# Shaping an antibody interface against a glutathione S-transferase domain

The target is the N-terminal domain of a glutathione S-transferase from Coriobacteriales: MANFDDLKLYVLPGCPFCAKVDAFLDEHDIQIEHLDVTQGTNGDDLVRIGGKRQCPCLLIDGKPMYESGDIIDYLAGRIGADAPKHEGGGACHFVPGGGHVCD

The starting binder is an antibody Fv: VH: EVQLVESGGGLVQPGGSLRLSCAASGFTFSSRGMSWVRQAPGKGLEWVANINKDGSEKYYLDSLKGRFTISRDNAKNSLYLQMNSLRAEDTAVYYCARGRRRLPGVLRPWGQGTLVTVSS VL: DIQMTQSPSSLSASVGDRVTITCRASQGIFFYLAWYQQKPGKAPKLLLYAAMFPQSGVPSRFSGSGSGTDFTLTISSLQPEDFATYYCQQYKSAPWTFGQGTKVEIK

The two are predicted to dock like this:
């Protein structure tokens, strides 16, 4: 199995664009750590690291990459696979006090 | 290629028992949750049961709890459904289906199904 | 339990028509909705997940929309191979219930 210990994925439950990244991971048997922004300090950590209250976000050796399309393109390149055709990037934006808006 | 092949269906009298099997290949079986879904002739799909990847959690349609038992043998890449006290309304094609790793309710792929007929 | 209600139960349409199928959940399910296609005598096939995203290999004429409780599957230009029954399914919480199905017949 390829090693993906340098990768962590910030996710928001119910986010369809997070599900899109997860579907790619599932299809290619990629296992990476998931950080749920509703748990612990993960949401605040993401804002500190990446500057946006937005999911999905892939950390690559701690460097943030937002937008599901860009994340999938990176992962496809990393594993030597073709990226699935996508109709644009997408994200969900979470707010203090709960709730979120998806593109 | 991922394949799921069900077997063990057939004709059984009310009150009888059957054990369905689903043979899995082409993926790491022990890393996936699995479901049984049934479809009575001419009717819609009805989720029956789910088992997580190591078999430690099992979920059932409430009306079937106590009569049906889902199980798995990861060494044999096999999923099972033990059906006891069968009734006419259990007549259906039974499908096994693989769950996504993080979205186990999203089912892909499905087997071709095995027919269970419960009739006097 | 979350009930899923599809509308219509059946429809007839011509090749090239735009077809719309709706699915309503009895309580909020965010985007935890999948659509399946089933042809007679065959196993169901996953079309869409997360209400809107196509599974790999699904033609672009299939699209989905909605969130919360009201969802739509659209076939933008119906093809002869699209004759099938379509099911929505919520996967927010077990039991992962299906809608009753919508049979699409080609005139």
């Amino acid at each position: 199995m390829a090693n993906f210990d340098d990768l962590k994925l910030y996710v928001l439950p119910g986010c369809p664009f997070c599900a899109k990244v997860d579907a790619f991971l599932d299809e290619h048997d990629i296992q990476i750590e998931h950080l749920d922004v509703t748990q612990g300090t993960n949401g605040d950590d993401l804002v500190r690291i990446g500057g946006k209250r937005q999911c999905p976000c892939l950390l690559i050796d701690g460097k943030p990459m937002y937008e599901s399309g860009d994340i999938i393109d990176y992962l496809a390149g990393r594993i030597g696979a073709d990226a699935p055709k996508h109709e644009g990037g997408g994200a969900c934006h979470f707010v203090p006090g709960g709730g979120h808006v998806c593109d | 290629e991922v394949q799921l092949v069900e077997s063990g269906g057939g004709l059984v009298q009310p009150g009888g028992s059957l054990r369905l099997s689903c043979a899995a290949s082409g993926f790491t079986f022990s890393s996936r949750g699995m479901s049984w879904v049934r479809q009575a002739p001419g009717k819609g799909l009805e989720w029956v049961a789910n088992i997580n990847k190591d078999g430690s959690e099992k979920y059932y349609l409430d009306s079937l709890k106590g009569r049906f038992t889902i199980s798995r043998d990861n060494a044999k890449n096999s999923l099972y459904l033990q059906m006891n006290s069968l009734r006419a309304e259990d007549t259906a094609v039974y499908y096994c289906a693989r769950g996504r790793r993080r979205l186990p309710g999203v089912l892909r792929p499905w087997g071709q199904g095995t027919l269970v007929t419960v009739s006097s | 339990d979350i009930q899923m209600t599809q509308s219509p139960s059946s429809l007839s349409a011509s090749v090239g028509d735009r077809v719309t199928i709706t699915c309503r959940a009895s309580q909020g399910i965010f985007f935890y909705l999948a659509w399946y296609q089933q042809k007679p005598g065959k196993a169901p096939k996953l079309l869409l997940y997360a209400a809107m995203f196509p599974q790999s290999g699904v033609p672009s004429r299939f699209s989905g929309s909605g969130s919360g409780t009201d969802f739509t599957l659209t076939i933008s230009s119906l093809q002869p191979e699209d004759f099938a029954t379509y099911y929505c399914q919520q996967y927010k919480s077990a039991p992962w219930t299906f809608g009753q199905g919508t049979k699409v017949e080609i005139k």

Residues are numbered sequentially along each chain, without an antibody numbering scheme. All structures and binding changes here are computed predictions, and none has been confirmed by measurement.

The site centers on a helical stretch of the target, from the nonpolar P16 and F17 to the acidic D22, D26 and E27, followed by a loop carrying D29 and Q31. Light-chain F31, A50, M52 and F53 gather around target P16, while heavy-chain arginines face the acidic end. Each design is made from the best design so far and compared with it.

Design 1. As for heavy-chain R101→Y and L103→I with light-chain M52→V, the antibody is predicted to end up binding far worse. Beforehand, heavy-chain R101 forms a salt bridge with target D29, heavy-chain L103 rests on target A19, and light-chain M52 touches target P16. The variant cannot be placed reliably, so its contacts are unknown. Losing the charge pair may matter, but the substitutions cannot be judged separately.

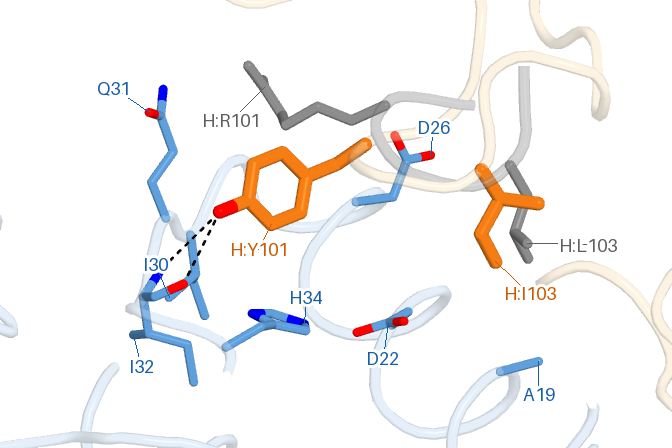
Heavy-chain R101→Y and L103→I near target A19, D26 and Q31, with old side chains in gray, new ones in orange and target residues in blue. Here and below, any dashes link polar atoms that lie close in one sampled model; only those that persist from model to model count as bonds in the text.

Design 2. Within the binder, the light-chain F31→L substitution greatly decreases predicted affinity. The phenylalanine lies against target P16 and C102, and with leucine no dependable complex emerges. Aromatic rings stack well on proline, so this position probably needs more than hydrophobicity alone.

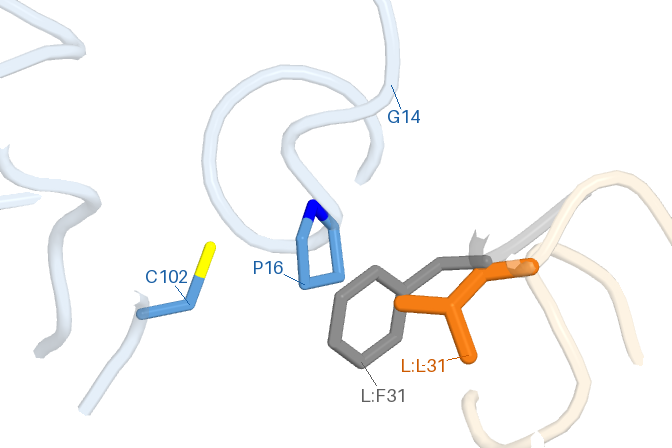
Light-chain F31→L beside target G14, P16 and C102.

Design 3. Let's talk about heavy-chain R101→L with light-chain F31→W and A50→F. Together they are predicted to hurt binding badly. Leucine cannot reproduce the arginine's salt bridge to target D29, and both light-chain substitutions add bulk around target P16. Lost charge and crowding are plausible causes, though the modelled arrangement is too uncertain to show either.

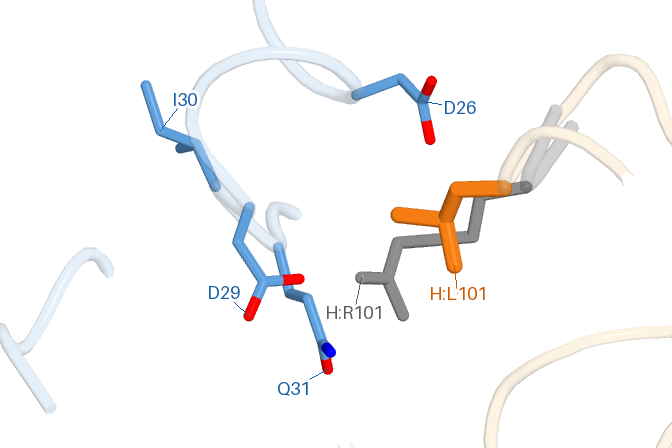
Heavy-chain R101→L with target D26, D29 and Q31.

Design 4. With heavy-chain R32→H and R100→I plus light-chain A50→L, the binder is expected to end up binding much worse. Originally, heavy-chain R32 pairs with target D26, heavy-chain R100 leans on target A23 and D26, and light-chain A50 meets target P16. No trustworthy structure shows what replaces these contacts. The larger light-chain residue may fit poorly, but positive charge is removed too. The starting design remains the best so far.

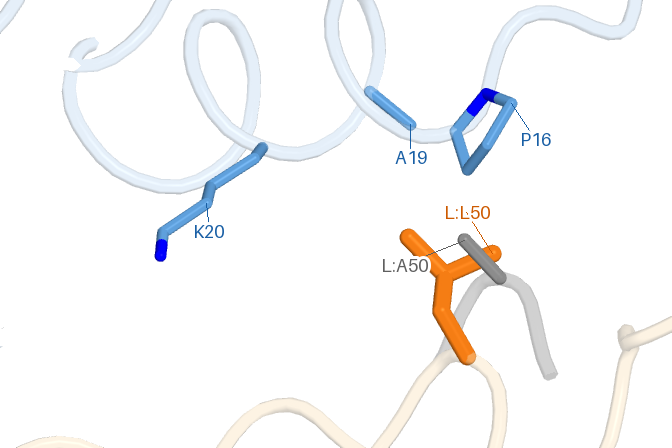
Light-chain A50→L next to target P16, A19 and K20.

Design 5. The heavy-chain R102→Y substitution increases the binder's predicted affinity. In CDR-H3, the arginine lies against target D22 and H34 and hydrogen bonds to the latter. Tyrosine gives up that bond but keeps the packing, reaches target L25 and hydrogen bonds to the backbone of target I32. A ring tipped with a hydroxyl seems to suit this partly nonpolar, partly polar patch, and it is carried forward.

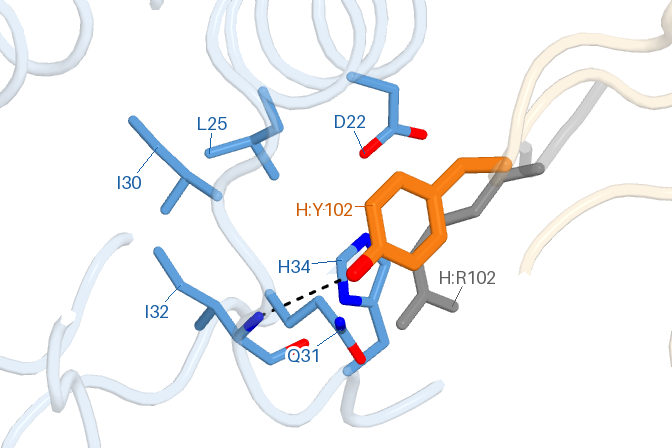
Heavy-chain R102→Y among target D22, L25, I32 and H34.

Design 6. Let's talk about heavy-chain Y102→S with light-chain F53→I. The pair hurts predicted binding. Serine hydrogen bonds to target D22 but no longer reaches L25, I32 or H34. Isoleucine stays against target P16 and K20 but loses F17. Heavy-chain R101 trades its packing on target Q31 for polar contacts with D26 and the L25 backbone, which apparently cannot make up for the missing rings.

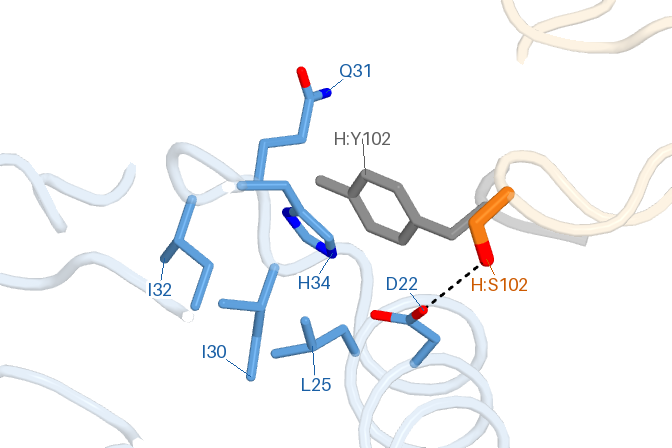
Heavy-chain Y102→S among target D22, L25, I32 and H34.

Design 7. As for heavy-chain S31→H, the binder is predicted to bind about as well as before. This CDR-H1 serine has no lasting contact, whereas histidine hydrogen bonds to target D29. Light-chain Y32 also picks up target P13, but heavy-chain R32 loses its salt bridge to target D26. The gains and the loss may cancel, and the best design so far is unchanged.

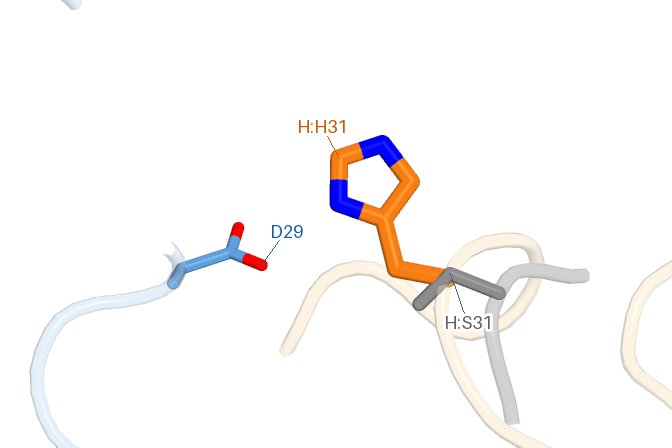
Heavy-chain S31→H beside target D29.

Design 8. Within the binder, heavy-chain F27→Y and R108→Y together increase computed affinity. Neither tyrosine touches the target consistently, and the arginine's salt bridge to target E27 disappears. The gains lie elsewhere: heavy-chain R32 pairs with target D29, and light-chain S56 hydrogen bonds to target E27. An indirect shift in the loops is possible, but the contacts do not reveal which substitution helps. Both are carried forward.

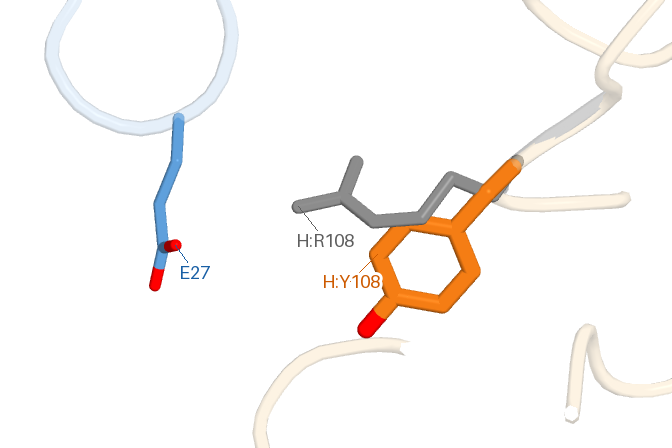
Heavy-chain R108→Y near target E27.

Design 9. Let's talk about heavy-chain R100→N. It leaves predicted binding essentially unchanged. Asparagine keeps the packing against target D26 and adds a hydrogen bond to it. Heavy-chain Y102 gains a bond to the backbone of target I30, while light-chain F31 loses touch with target C102. Positive charge appears dispensable at this CDR-H3 position, though the substitution is not kept.

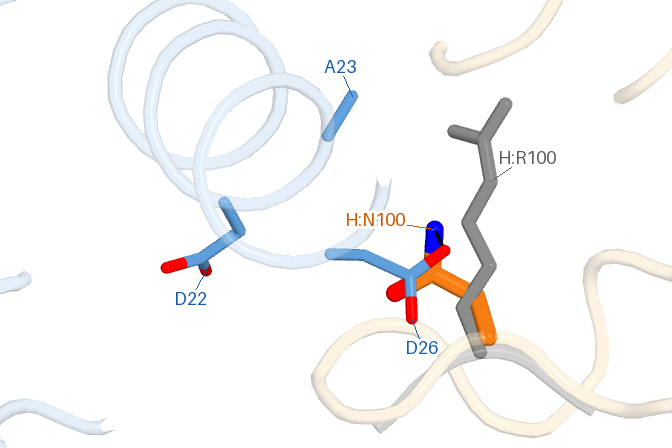
Heavy-chain R100→N with target D22, A23 and D26.

Design 10. As for heavy-chain S31→H, R32→H and R100→P, the binder is predicted to end up binding better. Heavy-chain H31 hydrogen bonds to target D29 and Q31, and heavy-chain T28 also bonds to D29. Heavy-chain H32 only grazes target D26 and D29, where arginine formed salt bridges. The salt bridge from heavy-chain R101 to target D29 goes too, as does the bond from light-chain S56 to target E27. Proline stays against target D26, which heavy-chain Y102 now engages through packing and a backbone hydrogen bond. Proline may steady CDR-H3 in a useful shape, but the gain belongs to the combination, and all three are carried forward.

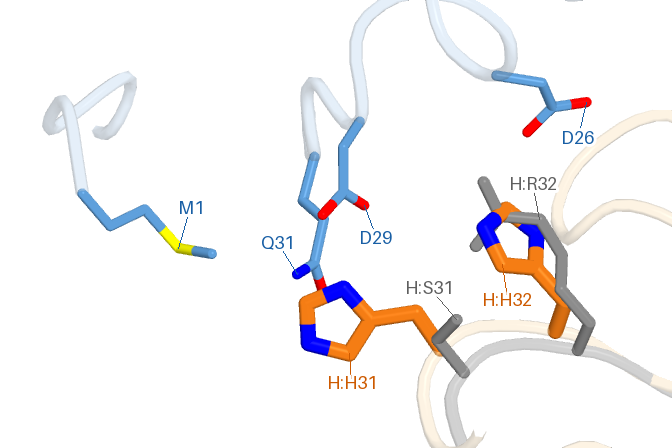
Heavy-chain R32→H and S31→H near target D26, D29 and Q31.

Design 11. Within the binder, heavy-chain R101→A with light-chain Y49→N sharply decreases predicted affinity. Alanine preserves the backbone hydrogen bond to target D26 but loses the arginine's bonding and packing with target Q31. The framework tyrosine spans target A19, K20 and A23, whereas the shorter asparagine only brushes the alanines. Both substitutions strip away contact surface, which probably explains the drop.

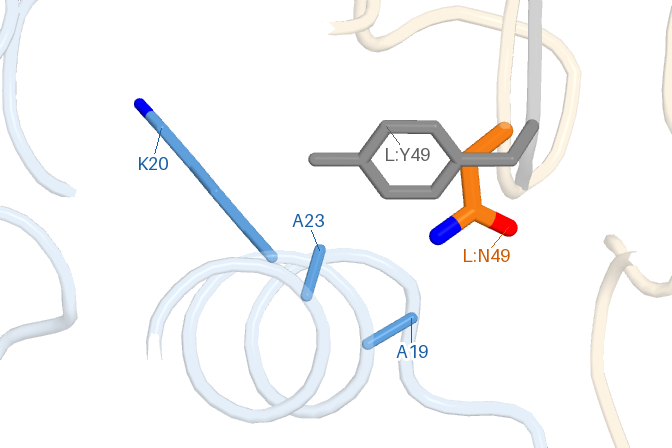
Light-chain Y49→N facing target A19, K20 and A23.

Design 12. Let's talk about light-chain S56→T. It makes no clear difference to modelled binding. The CDR-L2 serine scarcely reaches target E27, and threonine forms a hydrogen bond with it. At the interface's edge, such a bond may be worth little more than the bonds to water it replaces. Serine stays.

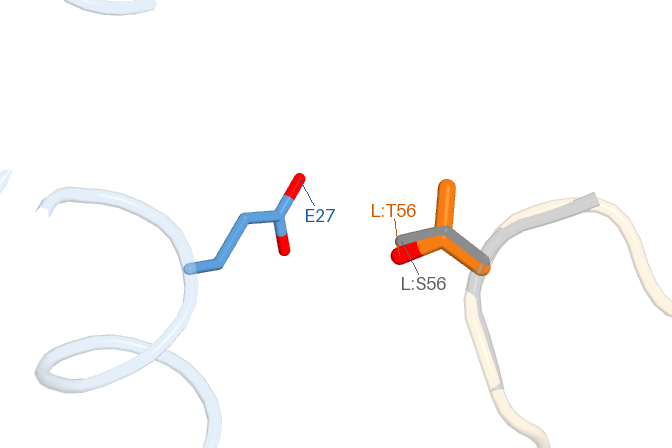
Light-chain S56→T beside target E27.

Design 13. As for light-chain P54→L, the binder is expected to bind about as well as before. Neither residue makes a persistent contact with the target, so the extra hydrophobic surface in CDR-L2 presumably goes unused. Proline is retained.

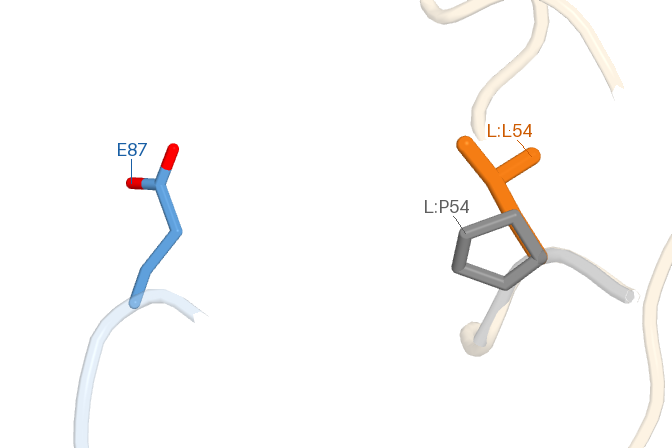
Light-chain P54→L shown with target E87.

Design 14. The light-chain Y32→W and Y49→L substitutions decrease the binder's predicted affinity. Tryptophan lies against target P13 and G14 but loses the tyrosine's hydrogen bond to the G14 backbone. Leucine loses target K20 and only skims A19 and A23. Light-chain F30 gains packing with target G14 and C102, while heavy-chain L103 loses its backbone bond to target D26. The new packing seems a poor exchange for the hold on the helix, and neither substitution is kept.

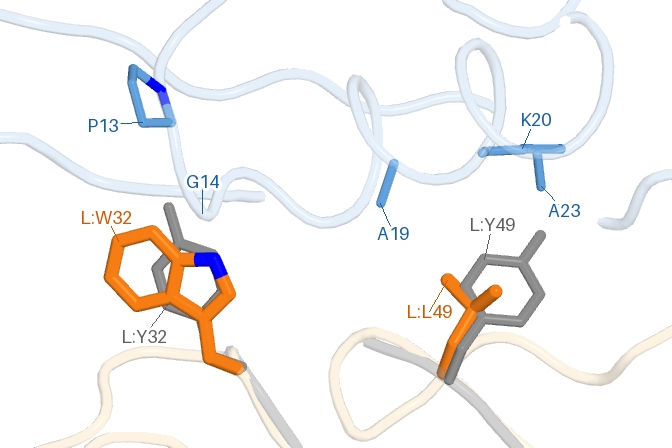
Light-chain Y32→W and Y49→L with target P13, G14, A19, K20 and A23.

Design 15. Let's talk about heavy-chain L103→A with light-chain Y32→D and F53→I. They are predicted to hurt binding. Alanine gives up the leucine's packing on target A19, D22 and A23, along with the backbone bond to D26. Aspartate hardly meets target G14, and isoleucine again misses target F17. Heavy-chain H31 also loses its bond to target Q31, and light-chain Y49 slips off target K20. Any of these losses could contribute, and the design is set aside.

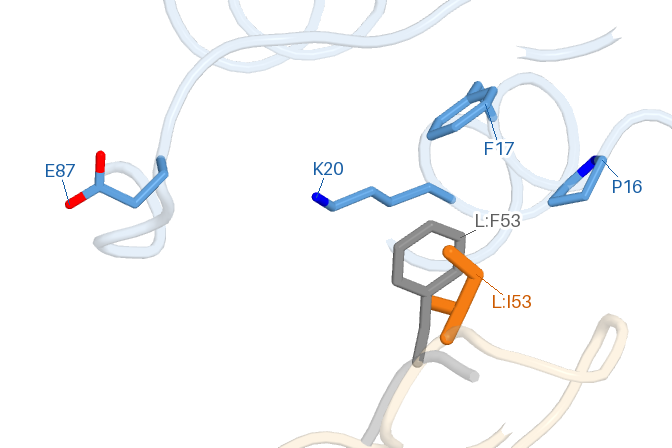
Light-chain F53→I near target P16, F17 and K20.

The best design overall is design 10, predicted to bind far better than the start. It carries heavy-chain F27→Y, S31→H, R32→H, R100→P, R102→Y and R108→Y, with the light chain unchanged.

Its sequence is: VH: EVQLVESGGGLVQPGGSLRLSCAASGYTFSHHGMSWVRQAPGKGLEWVANINKDGSEKYYLDSLKGRFTISRDNAKNSLYLQMNSLRAEDTAVYYCARGPRYLPGVLYPWGQGTLVTVSS VL: DIQMTQSPSSLSASVGDRVTITCRASQGIFFYLAWYQQKPGKAPKLLLYAAMFPQSGVPSRFSGSGSGTDFTLTISSLQPEDFATYYCQQYKSAPWTFGQGTKVEIK

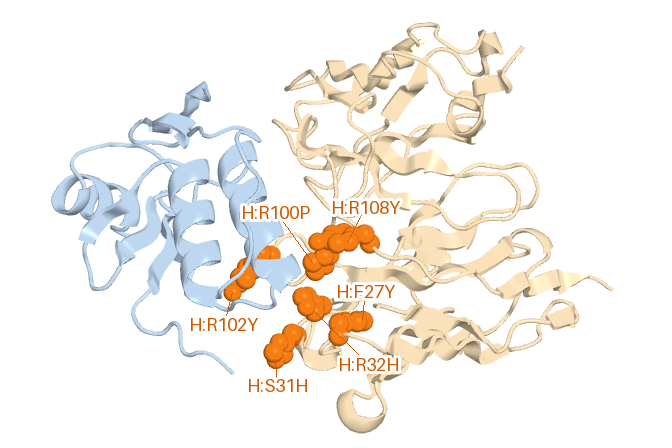
The whole final complex, with the target in pale blue, the binder in pale orange and side chains that differ from the start as orange spheres.

Against this target, the predictions favor a CDR-H3 whose backbone hydrogen bonds to target D26 from heavy-chain positions 101 to 103. They favor arginine at heavy-chain 101 to reach target Q31, tyrosine at 102 to span target D22, L25 and H34, and leucine at 103 to cover target A19 and A23. The tyrosine is the only improvement isolated by a single substitution. Heavy-chain H31, H32 and P100 are favored as a set, with H31 bonding to target D29 and Q31.

On the light chain, the predictions favor aromatic residues: F31 on target P16, Y32 at target G14, Y49 along the helix and F53 against target F17. A small residue at light-chain 50 also looks preferable. Of these positions, only 31 is tested alone, so the others are less certain.

The changes to avoid appear to be removing those rings, adding bulk around target P16 and shortening heavy-chain residues 101 to 103. Although the site is acidic, the predictions tolerate giving up its salt bridges when close packing and well-placed hydrogen bonds take over.